Interviewer: The starting design is a nanobody against a MoaD/ThiS family protein from Pelotomaculum.

The target sequence is: MIVLELYPPLEFKNGERKKCLAGRPEGVSAANLLEEVLQEINSSSGLACRPEDMLLVVDGRAAGGDFKVMDGQTVKIMLMAMGG

The nanobody sequence is: QVQLVESGGGLVQAGGSLRLSCTASGYTDNIYLMAWYRQAPGKERELVAAIKSGGGTQYADSVKGRFTISRDNTKNTVSLQMDSLKPEDTAVYYCNALKYEDFYSPQYDFWGQGTQVTVSS

How does it sit?

Designer: Its CDR3 lies along the target's loop around A62 to G65 and reaches the helix carrying A31 and E35. Binder L33 and Q58 rest on target L55, CDR2 meets target E52, M80 and A81, and the framework surrounds target R61. Numbering is sequential along each chain, rather than by an antibody scheme.

All structures and binding effects here come from prediction, not laboratory measurement. Each trial mutates the best binder so far, called the reference.

Interviewer: How would P106F change engagement with the target?

Designer: It is predicted to weaken it greatly. Binder P106 only grazes target D66, and the variant has no reliable pose. Proline may be shaping CDR3, since so slight a contact hardly explains the loss.

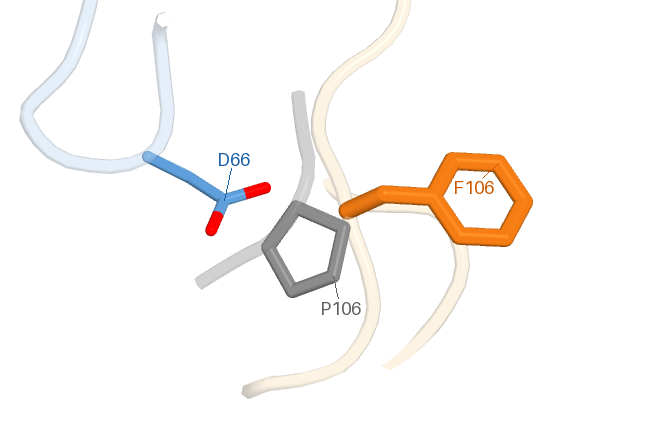
P106F overlaid on the earlier pose near target D66, with the old side chain gray, the new one orange and target residues blue. Throughout, dashed lines are the polar contacts of just the one model drawn; the discussion ignores those that don't recur across predictions.

Interviewer: Is Y100H+Q107T a poorer binder than the reference?

Designer: No, it is predicted to be better, and becomes the reference. Binder Q107 lay against target A63 and hydrogen-bonded to the G64 backbone. T107 rests on G64 and bonds to D66 through both backbone and side chain, a good use of a short hydroxyl. Binder position 100 loses its contact with target G64, and binder F103 loses contacts with G64 and the G65 backbone. This trial cannot separate the mutations' effects.

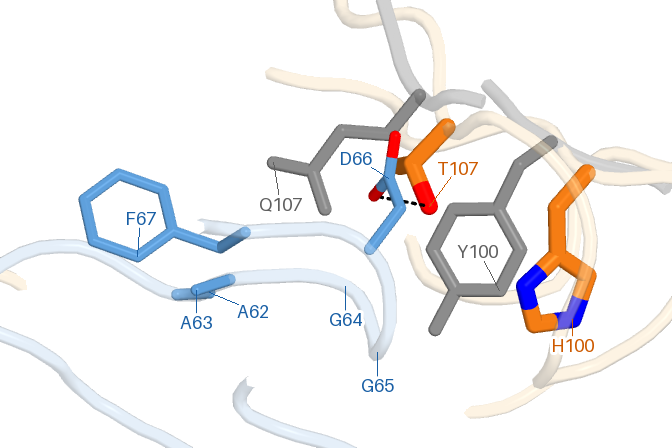
Y100H+Q107T beside the target loop from A62 to F67.

Interviewer: Is L98R worse at binding than the reference?

Designer: Yes, far worse in the prediction, with no dependable pose. Binder L98 sits against target A62. Arginine probably puts too much length and charge on a small nonpolar patch, next to target R61.

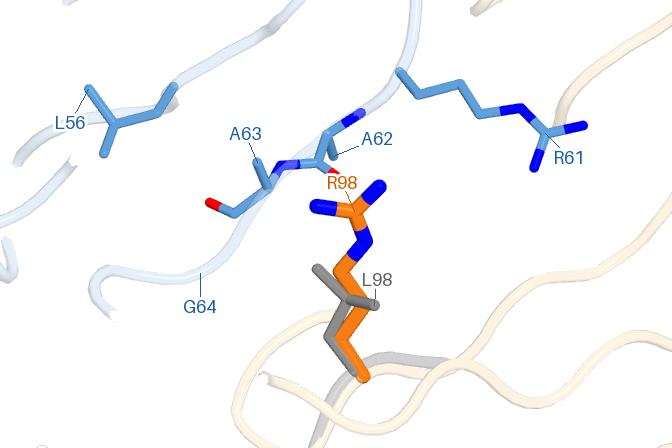
L98R overlaid on the earlier pose near target R61, A62 and A63.

Interviewer: Consider Y104R. Does it raise, lower or preserve binding?

Designer: It raises predicted binding and is carried forward. Binder Y104 leaned on target A31 and E35, hydrogen-bonding to the latter. Arginine keeps the A31 contact, forms a salt bridge with E35 and adds a hydrogen bond to target N32. A long, positive side chain seems well matched to this acidic spot.

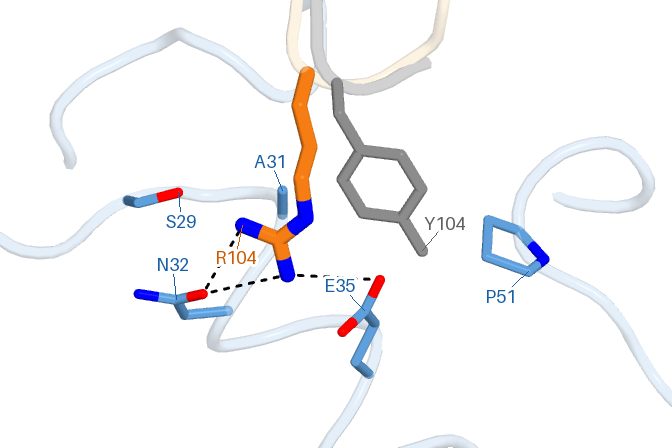
Y104R with target A31, N32 and E35.

Interviewer: Would you expect K52Y to help the binder engage?

Designer: No, it should hinder engagement severely. Binder K52 hydrogen-bonds to the backbone of target E52 and M54 and touches M80. Tyrosine spreads over all three and D53, but loses the E52 bond, while binder A50 leaves target L55. The rigid ring may disturb the fit despite touching more.

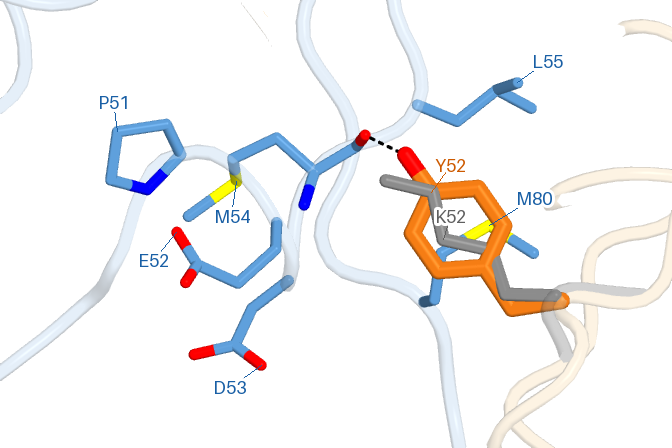
K52Y with target E52, D53, M54 and M80.

Interviewer: Is binding preserved, improved or reduced following K52R+G56R?

Designer: Predicted binding is preserved, so the reference stands. Binder R52 keeps lysine's backbone bonds. Where binder G56 barely reached the target, arginine lies along M80 to M82, bonds to the M80 backbone and forms a salt bridge with D53. However, it approaches target R50's positive charge, and binder T57 loses a bond to target A81. Gains and costs may cancel.

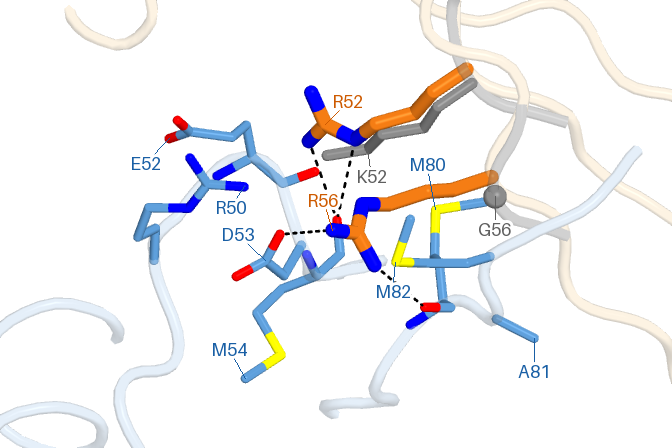
K52R+G56R with target R50, E52, D53 and M80.

Interviewer: How would R104S change engagement?

Designer: The model says it weakens it. Serine only brushes target A31 and D66, giving up the E35 salt bridge and N32 hydrogen bond, and binder F103 slips off target L56. Polarity without reach appears insufficient.

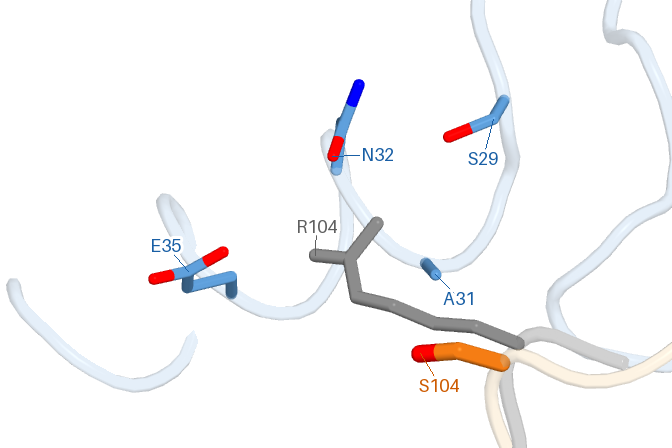
R104S with target A31, N32 and E35.

Interviewer: Is I51L a poorer binder than the reference?

Designer: No, it is predicted to be equivalent, and is not kept. Binder I51 hardly meets target M80 and leucine makes no consistent contact, so little is at stake at the interface.

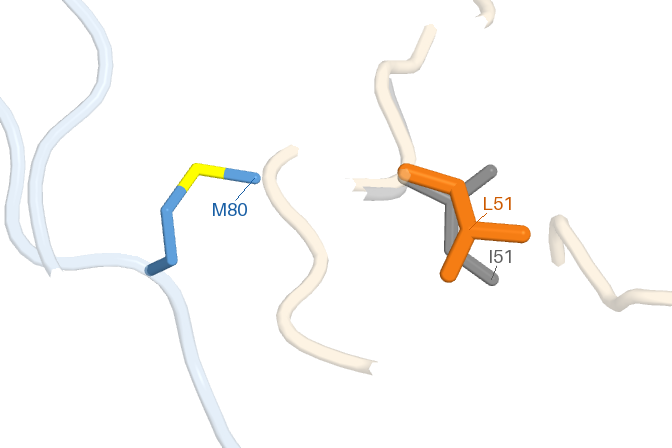
I51L near target M80.

Interviewer: Is L98F worse at binding than the reference?

Designer: Yes, it is computed to be worse. The ring adds target A63 to leucine's A62 contact, but binder D109 loses its salt bridge with target R61, and binder R45 nears that same positive charge. Binder A50 also leaves target L55. The extra bulk may shift the surrounding interface.

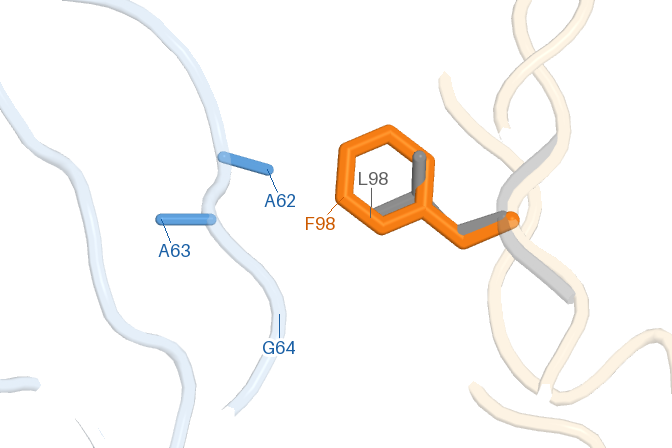
L98F with target A62, A63 and G64.

Interviewer: Consider Y32A. Does it raise, lower or preserve binding?

Designer: It preserves predicted binding, leaving the reference unchanged. In the reference, binder Y32 only skims target A63 and G64, and alanine has no stable contact. Binder L98 picks up target A63, and binder F103 regains its backbone bond with target G65. The ring looks dispensable.

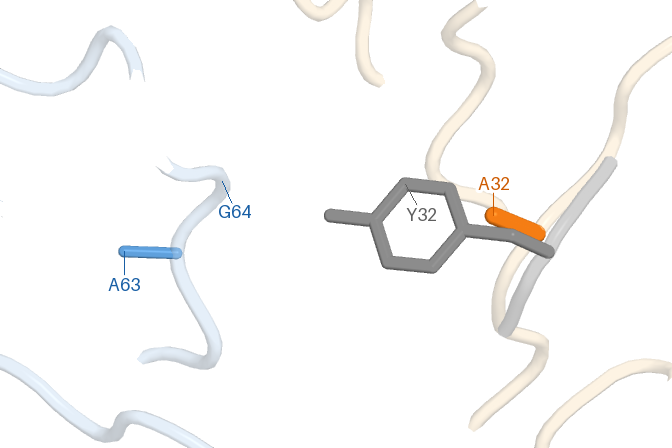
Y32A near target A63 and G64.

Interviewer: Would you expect L33V to help the binder engage?

Designer: No, it should hinder engagement greatly. Binder L33 presses against target L55, which the shorter valine scarcely reaches. Binder A50 and Q58 lose L55 too, and binder K52 loses its bond to target M54. Leucine's length apparently holds a hydrophobic cluster together.

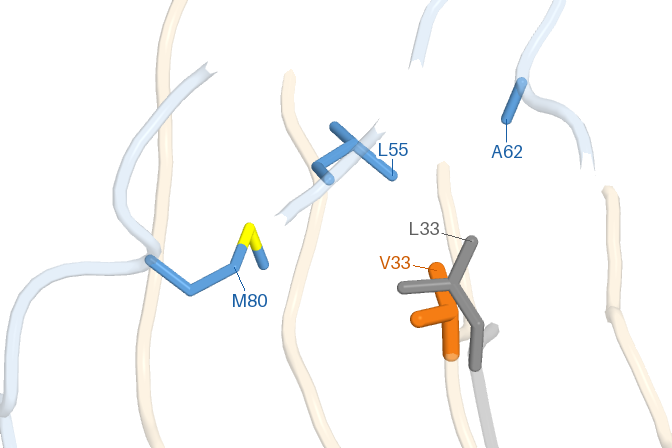
L33V with target L55, A62 and M80.

Interviewer: Is binding preserved, improved or reduced following K52N?

Designer: It is predicted to improve, making this the reference. Asparagine keeps the bond to target E52's backbone and the M80 contact, but drops the M54 bond, and binder F103 loses target L56. Those contacts don't explain the gain. Perhaps a compact, neutral donor costs less to hold in place than flexible lysine.

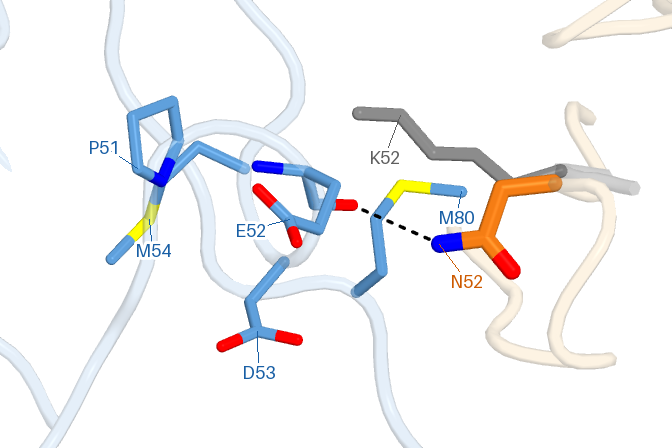
K52N with target E52, M54 and M80.

Interviewer: How would L98I+T107V change engagement?

Designer: It is expected to weaken it sharply. Binder I98 barely retains leucine's contact with target A62. Binder V107 touches target D66 and keeps the backbone bond, but lacks the hydroxyl for the side-chain bond and leaves G64. Binder L33 comes off target L55, although binder L47 gains a backbone bond with target G60. Either mutation, or both, could be responsible.

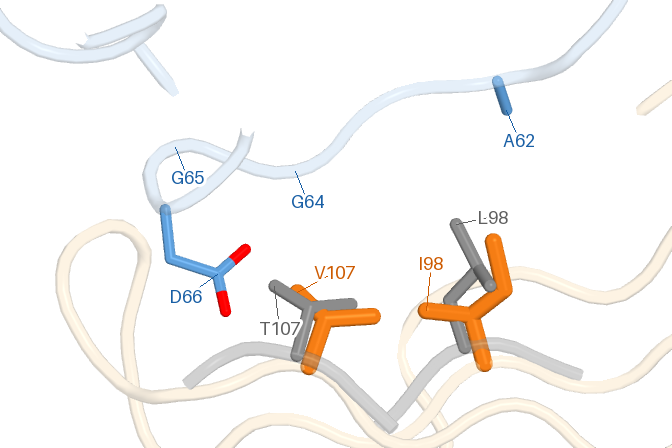
L98I+T107V with target A62, G64 and D66.

Interviewer: Is L33A+F103V a poorer binder than the reference?

Designer: Yes, a much poorer one by prediction, with no trustworthy pose. Both mutations shrink hydrophobic contacts: binder L33 on target L55, and binder F103 on target A31, L34, P51 and G65. Shortening L33 was already costly alone, so F103V's share is unknown.

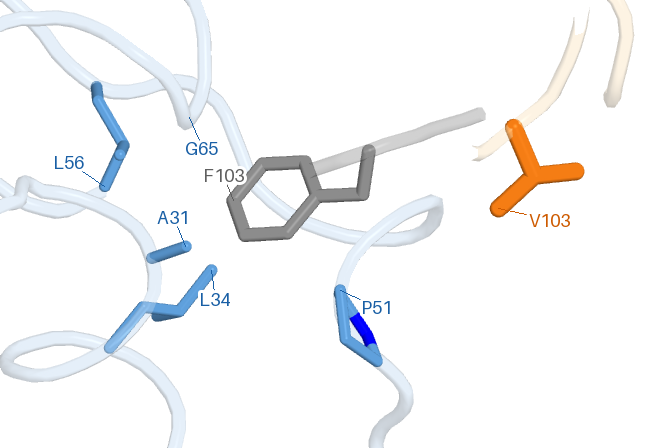
F103V overlaid on the earlier pose near target A31, L34, P51 and G65.

Interviewer: Is H100Y worse at binding than the reference?

Designer: Yes, the prediction is worse. Neither residue touches the target steadily, and binder Y32 gains a contact with target E52, so contacts offer no explanation. This reversal does suggest histidine contributes in its own right, perhaps through CDR3's shape.

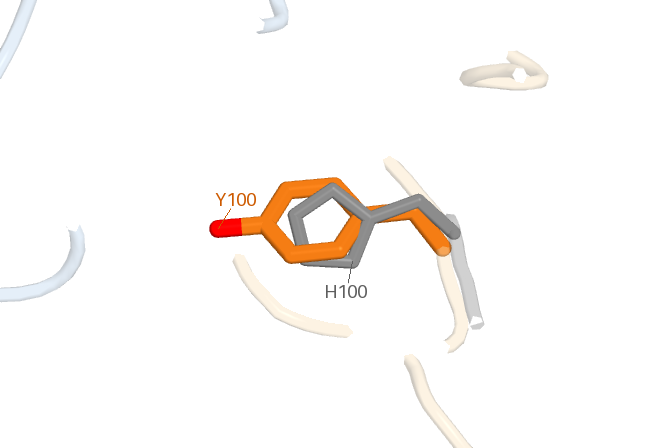
H100Y, with no target residue close enough to be drawn.

Interviewer: Consider G55S+F103L. Does it raise, lower or preserve binding?

Designer: It preserves predicted binding, and the reference stays. Binder position 55 just grazes target A81 and M82 either way. Binder L103 keeps target A31 and P51 while giving up L34 and G65, so in this pairing an aromatic ring seems optional.

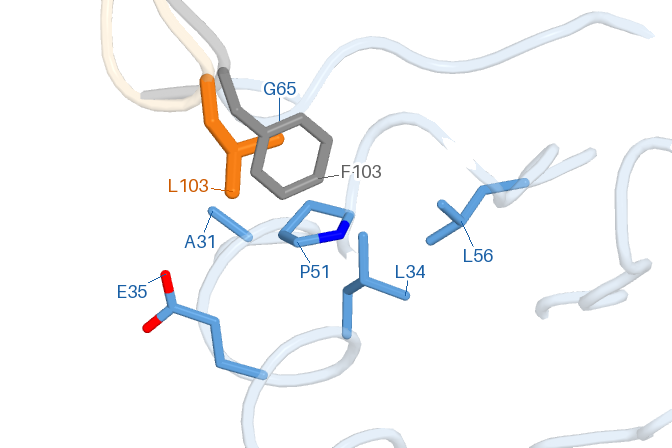
F103L with target A31, L34, P51 and G65.

Interviewer: Which design comes out best overall?

Designer: The one carrying K52N+Y100H+Y104R+Q107T. It is predicted to bind far better than the start, with a confidently modelled interface.

Its sequence is: QVQLVESGGGLVQAGGSLRLSCTASGYTDNIYLMAWYRQAPGKERELVAAINSGGGTQYADSVKGRFTISRDNTKNTVSLQMDSLKPEDTAVYYCNALKHEDFRSPTYDFWGQGTQVTVSS

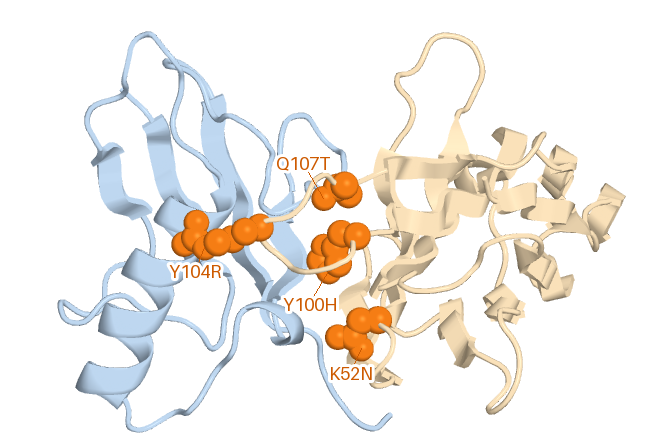
The whole final complex, with the target pale blue, the binder pale orange and side chains that differ from the start as orange spheres.

Interviewer: What does this target want from a binder?

Designer: The predictions favor leucine at binder 33 against target L55, leucine at binder 98 against target A62, and a sizeable hydrophobic side chain at binder 103 over target A31 and P51. Around these, they favor arginine at binder 104 for target E35 and N32, asparagine at binder 52 for target E52's backbone, and probably threonine at binder 107 for target D66. Binder Y37, T57 and Q58 supply further backbone-directed hydrogen bonds, though no trial varies them.

They also favor keeping binder H100 and P106, which make little contact. The changes to avoid in the binder are shortening 33 or 104, adding bulk or charge at 98, and placing an aromatic ring at 52, 100 or 106.